Q: The target is the bacterial transcription elongation factor GreA: MGTHYITRKGYERLHEQLAELRAEQPLVRDRIAVARELGDLSENAEYHAAREEMTMLMYKIDSLEAKINSCRIVEEEEIDISSVRFFTKVTLMDLKQKKEKVFKLVSAEDMDIASGRISIQSPLAKGLIGKKVGEKTKITVPAGELEFEILKIEKYFDQQD

The starting minibinder is: SSPSEEELRAFIRFLAKNGFSEDEIAEIFAEFDEEELLRLAANQKNPEEILRIFRRFLEAGSR

Backbone model:
Amino acid sequence: MGTHYITRKGYERLHEQLAELRAEQPLVRDRIAVARELGDLSENAEYHAAREEMTMLMYKIDSLEAKINSCRIVEEEEIDISSVRFFTKVTLMDLKQKKEKVFKLVSAEDMDIASGRISIQSPLAKGLIGKKVGEKTKITVPAGELEFEILKIEKYFDQQD
Amino acid sequence: SSPSEEELRAFIRFLAKNGFSEDEIAEIFAEFDEEELLRLAANQKNPEEILRIFRRFLEAGSR
């Protein structure tokens, strides 16, 4: 399990999500208690459904807590633009389409396809990370091959569009 | 492996039939998770919405 680099806003959103999940616990606990009063526990479908929901809820809480505990908040001053990295906006030349493209590498919590914010886990991002201005990269996927040249690298940190 | 490969190829043909170029399709496959693409291909409840999502992705990168 690696360090999860995140903005301050992203970290706050994870904690908000955790609080929401924790707030569900007493509600599901109440459903279990009510279902238990309705009859034989071994044949009570509502009781078993509520128990399963609690199991899933506890798993989600544990997973999110582990993610939060692995977080490192990144400040803008720490972002090195000498190469494509997390929290950079990258201007590319698509060598096959002869078009400029702009992508913004963000954590999964901040991903937004419509604004060009791409996940660092995608093949696209993996092919770009580590490249410097002037370098070329080829990215192979089942549907074909992409070829880009890095034109410009800028910080992309807590920016509004 | 073979069934998922056949499903992906069929999805590639579906995108091509709906006006996406080879380069555009490769860009989509570079961003979207293969598992998500297979799920979208198998569950085509609203194919027009799927196509709109991909068009927006391609347009957002073009500047």
């Amino acid at each position: 399990m690696g360090t999860h680099y995140i903005t301050r806003k992203g970290y706050e959103r994870l904690h908000e999500q955790l609080a929401e999940l924790r707030a569900e616990q007493p509600l599901v606990r109440d459903r279990i208690a009510v279902a238990r009063e309705l009859g034989d526990l071994s044949e009570n479908a509502e009781y078993h459904a509520a128990r399963e929901e609690m199991t899933m809820l506890m798993y989600k809480i544990d997973s999110l807590e582990a993610k939060i505990n692995s977080c490192r908040i990144v400040e803008e001053e720490e972002i090195d633009i000498s190469s494509v990295r997390f929290f950079t906006k990258v201007t590319l030349m698509d060598l096959k389409q002869k078009k400029e493209k702009v992508f913004k590498l963000v954590s999964a919590e901040d991903m937004d396809i419509a604004s060009g914010r791409i996940s660092i886990q995608s093949p696209l991002a993996k092919g770009l990370i580590g490249k410097k201005v002037g370098e070329k990269t080829k990215i192979t996927v089942p549907a074909g091959e992409l070829e880009f040249e890095i034109l410009k690298i800028e910080k992309y940190f807590d920016q509004q569009d | 492996s073979s069934p998922s490969e056949e499903e992906l190829r069929a999805f590639i043909r579906f995108l091509a039939k709906n006006g996406f170029s080879e380069d555009e399709i490769a860009e989509i496959f570079a961003e979207f998770d293969e598992e998500e693409l297979l799920r979208l291909a198998a569950n085509q409840k609203n194919p027009e919405e799927i196509l709109r999502i991909f068009r927006r992705f391609l347009e957002a990168g073009s500047r």

A: None of these binders has been made or tested, and all structures and binding effects are predictions.

Q: Is a candidate with Glu24Asp, Glu27Tyr and Gly61Glu predicted to bind more tightly than the starting design, our reference?

A: No, less tightly. In the reference, binder Glu24 grazes target Gln97, Glu27 forms a salt bridge with target Lys101 near the like-charged Asp94, and Gly61 makes a backbone hydrogen bond with target Val102. The candidate cannot be placed reliably, so the responsible mutation is unclear.

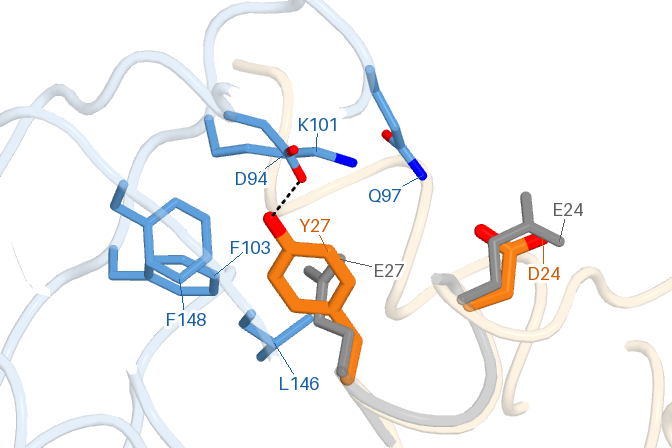
Binder Glu27Tyr and Glu24Asp near target Asp94, Gln97 and Lys101, with old side chains gray, new ones orange and target residues blue. Throughout, dashed lines are the polar contacts of just the one model drawn; only those that persist from model to model count as bonds in the text.

Q: Is the target expected to be bound less tightly after Ala26Asp and Arg63Glu?

A: Yes, less tightly. Binder Ala26 rests against target Gly144 and Leu146, and Arg63 against target Val102. No dependable binding arrangement emerges. Burying a charge beside leucine could be costly, though the charge reversal at 63 may also matter.

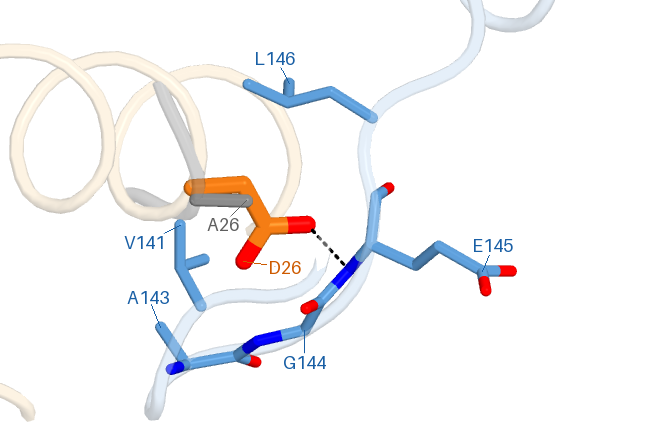
Binder Ala26Asp beside target Gly144 and Leu146.

Q: What happens to binding with Glu22Ala and Glu31Asp?

A: Predicted binding decreases. Binder Glu22 has no lasting target contact, while Glu31 lies against target Ile113 and Ile118 and hydrogen-bonds to Ser122. Aspartate has less reach, but the candidate's placement is too uncertain to blame it.

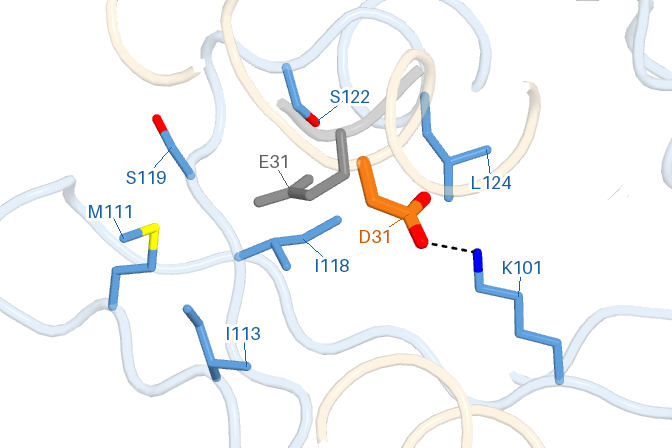
Binder Glu31Asp near target Ile113, Ile118 and Ser122.

Q: Is modelled binding preserved, improved or reduced following Ile25Val and Ala26Val?

A: Preserved. Either residue at binder position 25 only brushes target Ala143. Val26 keeps alanine's contacts and adds target Ala143 and Glu145, while binder Glu31 loses target Ile113. A slightly larger nonpolar group seems to fit at 26, but the reference stays.

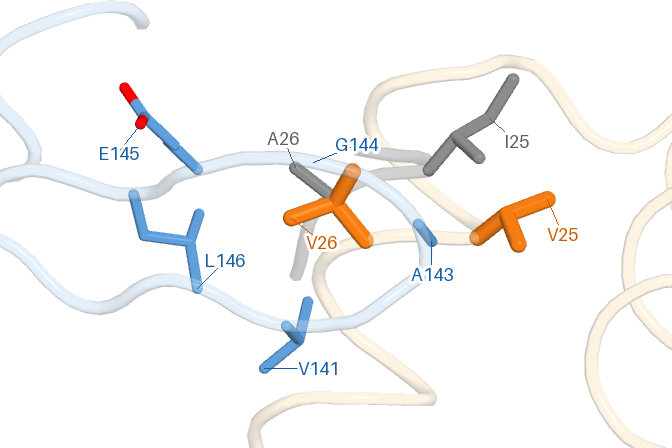
Binder Ala26Val and Ile25Val along target Ala143 to Leu146.

Q: Does the candidate with Glu24Leu and Ser62Gly retain less predicted affinity than the reference?

A: Yes, it retains less. Binder Glu24 only skims target Gln97, as Ser62 does target Glu100 and Lys101. These faint contacts do not explain the loss, and the candidate has no trustworthy position on the target.

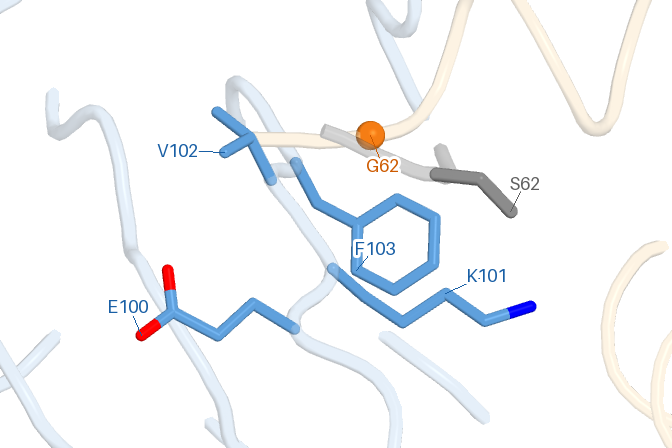
Binder Ser62Gly, overlaid on the reference pose, near target Glu100 and Lys101.

Q: Do Ala30Met and Ser62Ala weaken or strengthen the computed association?

A: They weaken it. Binder Ala30, in helix 2, nestles against target Leu124 and shares a backbone hydrogen bond with it, whereas Ser62 is peripheral. Methionine may crowd that close approach, but without a reliable complex this is a guess.

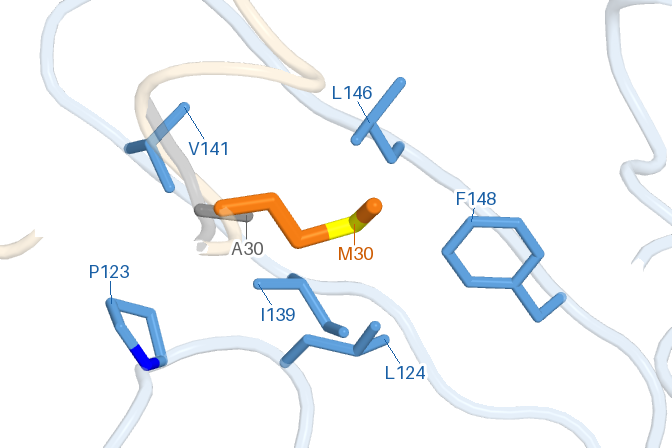
Binder Ala30Met near target Pro123 and Leu124.

Q: Should Glu24Tyr, Phe57Met and Arg63Lys make binding tighter?

A: No, it is predicted to be looser. Binder Phe57, in helix 4, leans on target Phe103 and Ile113, Arg63 touches target Val102, and Glu24 is marginal. What replaces those contacts is unresolved, so the effects cannot be separated.

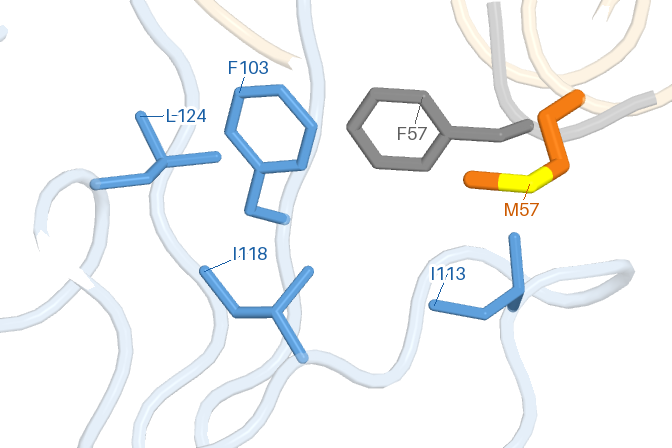
Binder Phe57Met, overlaid on the reference pose, near target Phe103 and Ile113.

Q: Will the target be bound less tightly after Ala30Trp, Phe57Trp and Gly61Arg?

A: Yes, less tightly in the prediction. All three enlarge binder residues already touching the target, and Ala30 and Gly61 come close enough for backbone hydrogen bonds. Crowding is plausible, although no convincing pose is available to show it.

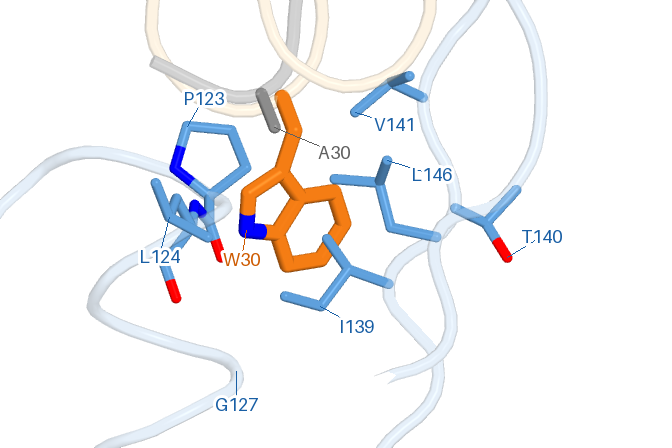
Binder Ala30Trp, overlaid on the reference pose, near target Leu124 and Val141.

Q: What happens with Glu31Asp, Phe57Met and Ala60Ser?

A: Predicted binding stays put, and so does the reference. Binder Asp31 loses the hydrogen bond to target Ser122, and Met57 keeps target Ile113 but loses Phe103. Binder Ser60 adds hydrogen bonds to the backbone of target Ile113 and Ala114, perhaps compensating. Glu31Asp and Phe57Met, both seen in weaker candidates, are therefore tolerable in some combinations.

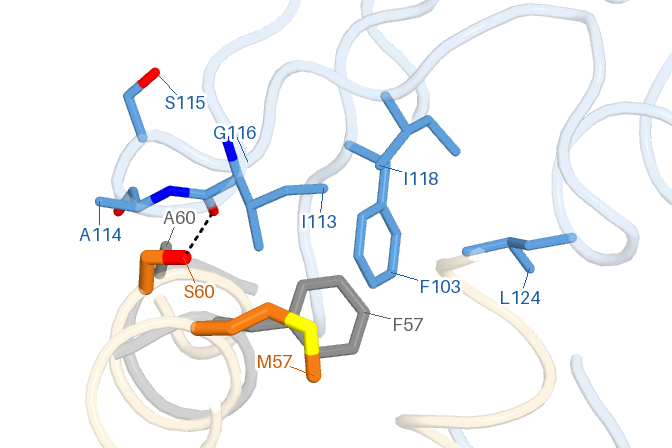
Binder Ala60Ser and Phe57Met near target Phe103, Ile113 and Ala114.

Q: Is binding preserved, improved or reduced following Ala26Val, Ala30Leu and Glu31His?

A: Preserved in the model, so the reference stands, but the binder sits differently. Its Val26 now meets target Ile113. Binder Leu30 touches target Phe103, Leu124 and Leu146, and its backbone hydrogen bond moves to Lys101. Binder His31 makes one with target Gln97. Bulk at 30 may be accommodated only by repositioning.

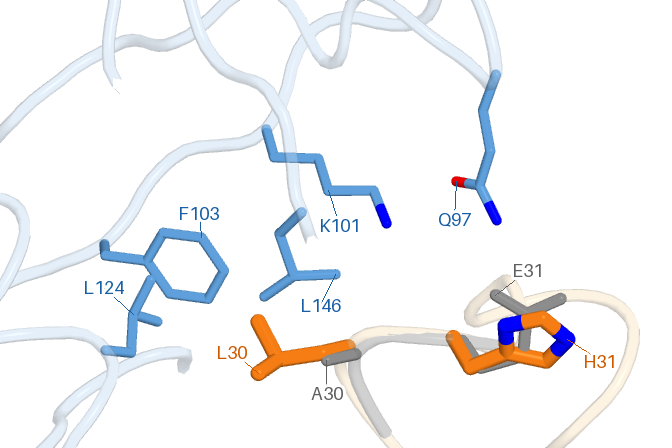
Binder Ala30Leu and Glu31His near target Gln97, Lys101 and Leu124, with the old binder overlaid on the new pose.

Q: Does the candidate with Glu27Leu and Gly61Val retain less affinity than the reference?

A: No, it is predicted to hold far more, and it becomes the reference. Binder Leu27 gives up the salt bridge, removes the charge near target Asp94, and fits against target Lys101, Phe103, Leu124 and Leu146. Binder Val61 keeps the backbone bond to target Val102 and adds contact with Lys101 and Phe103.

Together they probably bury a greasy patch, including lysine's hydrocarbon stem, though neither can be credited alone. Earlier candidates with tyrosine at 27, or glutamate or arginine at 61, fared worse, suggesting that compact aliphatic groups suit it.

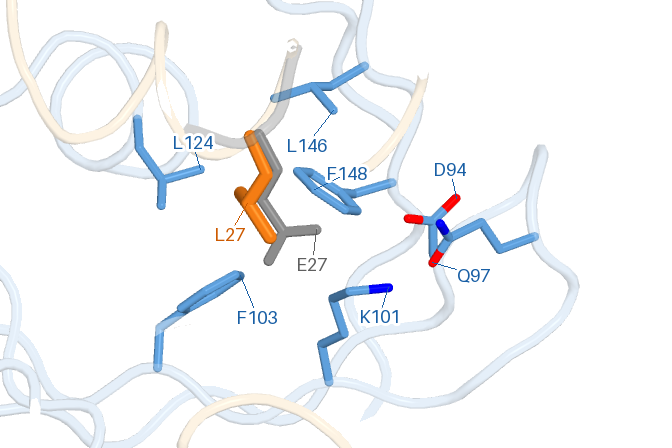
Binder Glu27Leu among target Asp94, Lys101, Phe103, Leu124 and Leu146.

Q: Do Ile25Val, Ile53Val and Val61Ser weaken or strengthen the association?

A: They are expected to weaken it. Binder position 25 still brushes target Ala143, while 53 loses its faint touch on target Ile113. Binder Ser61 keeps the backbone bond and target Phe103 but lets go of Lys101. Less nonpolar cover there is a plausible cause, though not isolated.

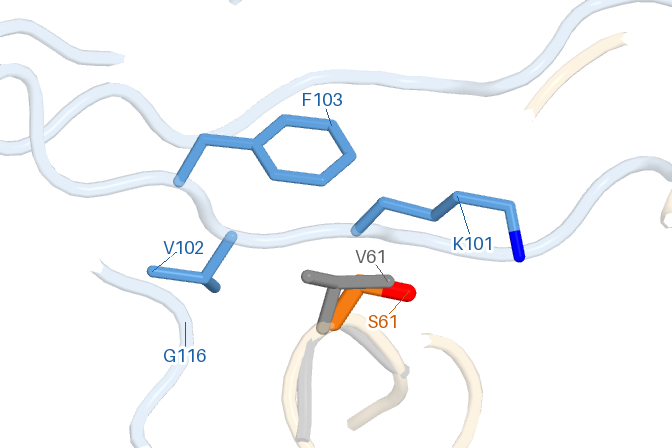
Binder Val61Ser beside target Lys101, Val102 and Phe103.

Q: Does the candidate with Ile53Tyr and Ser62Asp bind more tightly than the reference?

A: Yes, more tightly by prediction, and both mutations carry forward. Binder Tyr53, like isoleucine, only grazes target Ile113. Where serine made little contact, binder Asp62 forms salt bridges with target Lys99 and Lys101. That charge pairing is the likelier contributor.

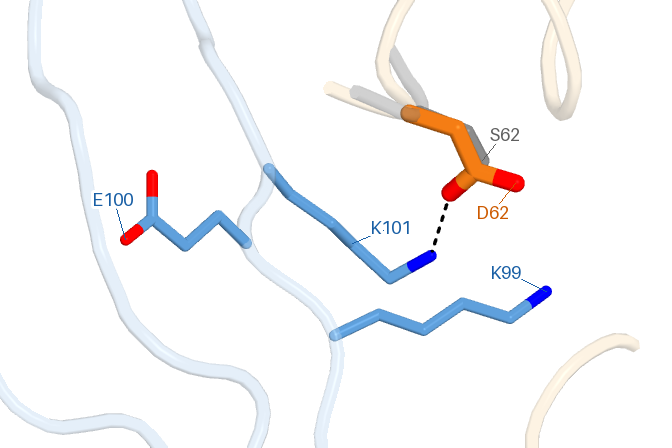
Binder Ser62Asp near target Lys99 and Lys101.

Q: Will the target be bound less tightly after Glu31Met, Phe32Leu and Phe57Ala?

A: No, modelled binding is tighter, making this the reference. Binder Met31 trades hydrogen bonds to target Ser119 and Ser122 for contact with Phe103 and Ile113, keeping Ile118. Binder Leu32 adds target Met111 to Ile113, and Ala57 still touches Ile113. Elsewhere, binder Asp23 gains a salt bridge with target Lys96. A flexible nonpolar chain at 31 probably suits this oily surface, perhaps helped by the room alanine leaves.

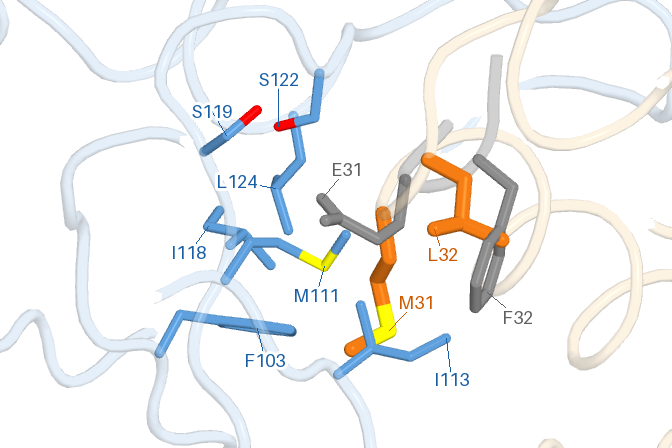
Binder Glu31Met and Phe32Leu near target Phe103, Met111, Ile113 and Ile118.

Q: What happens with Phe29Leu and Tyr53Asn?

A: Computed binding stays put, and the reference is kept. Binder Leu29 covers target Val141, Pro142 and Ala143 as phenylalanine does. In this reference, binder Tyr53 rests on target Ile113 and Ala114, which Asn53 hardly reaches. Neither ring appears essential.

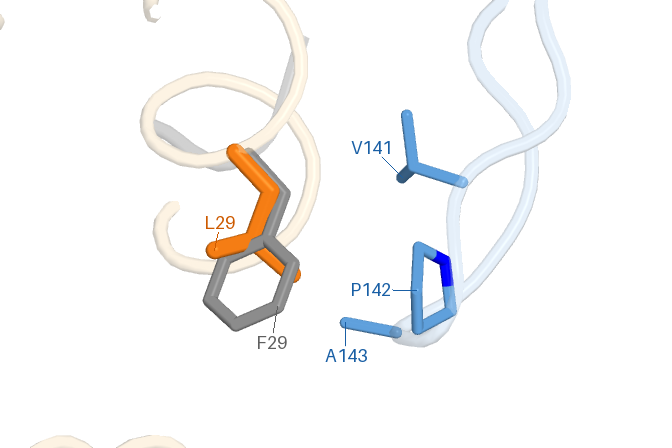
Binder Phe29Leu against target Val141, Pro142 and Ala143.

Q: Is binding preserved, improved or reduced following Phe29Met and Met31His?

A: Reduced, as predicted against the reference. Both new residues keep their predecessors' target neighbours, so those contacts alone do not explain it. Polar histidine may suit the nonpolar patch less well. The binder also loses its salt bridge to target Lys96, Leu27's contact with target Phe103, and Arg63's hydrogen bond to target Thr91.

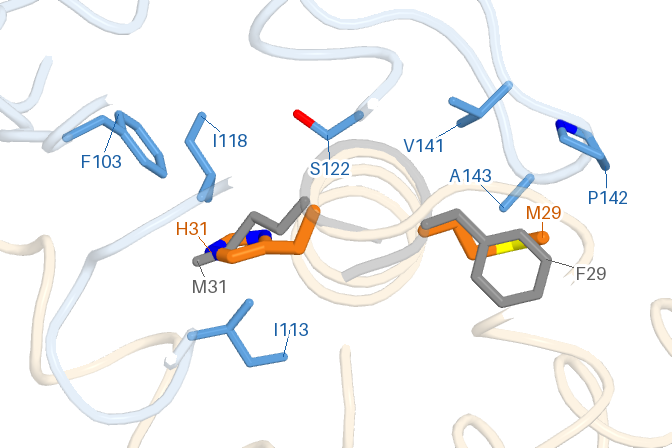
Binder Met31His and Phe29Met near target Phe103, Ile113, Ile118 and Pro142.

Q: Which design is best overall?

A: The one combining Glu27Leu, Glu31Met, Phe32Leu, Ile53Tyr, Phe57Ala, Gly61Val and Ser62Asp. It is predicted to bind far better than the start, with a confidently modelled interface.

Its sequence is: SSPSEEELRAFIRFLAKNGFSEDEIALIFAMLDEEELLRLAANQKNPEEILRYFRRALEAVDR

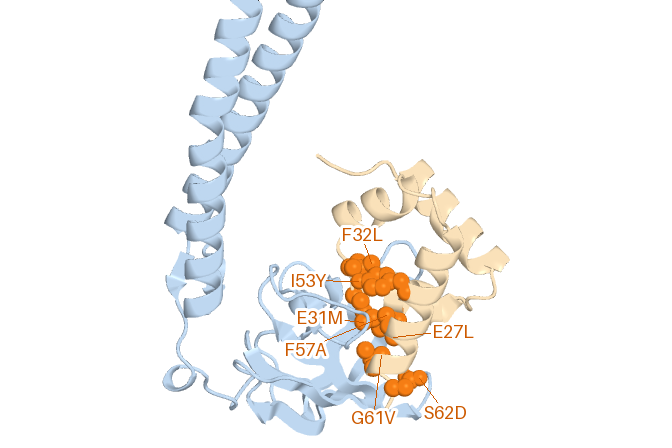
The final complex, with the target pale blue, the binder pale orange and side chains that differ from the start as orange spheres.

Q: What does this target want from a binder?

A: The predictions favor aliphatic cover of the target's nonpolar surface: binder Leu27 and Val61 around target Phe103, and Met31 and Leu32 around target Ile113. Binder position 29 takes phenylalanine or leucine against target Val141 to Ala143, position 26 takes alanine or valine, and 57 can be small. Binder Ala30 and Val61 supply backbone hydrogen bonds to target Leu124 and Val102. At the rim, the favored design pairs binder Asp62 with target Lys99 and Lys101, Asp23 with target Lys96, and Arg63 with target Glu100.

The predictions argue against charge at binder position 26, charged or polar side chains at 61, and bulk at 30, which accompanies either weaker modelled binding or a shifted pose. These warnings are inferences, since each mutation comes in combination with others.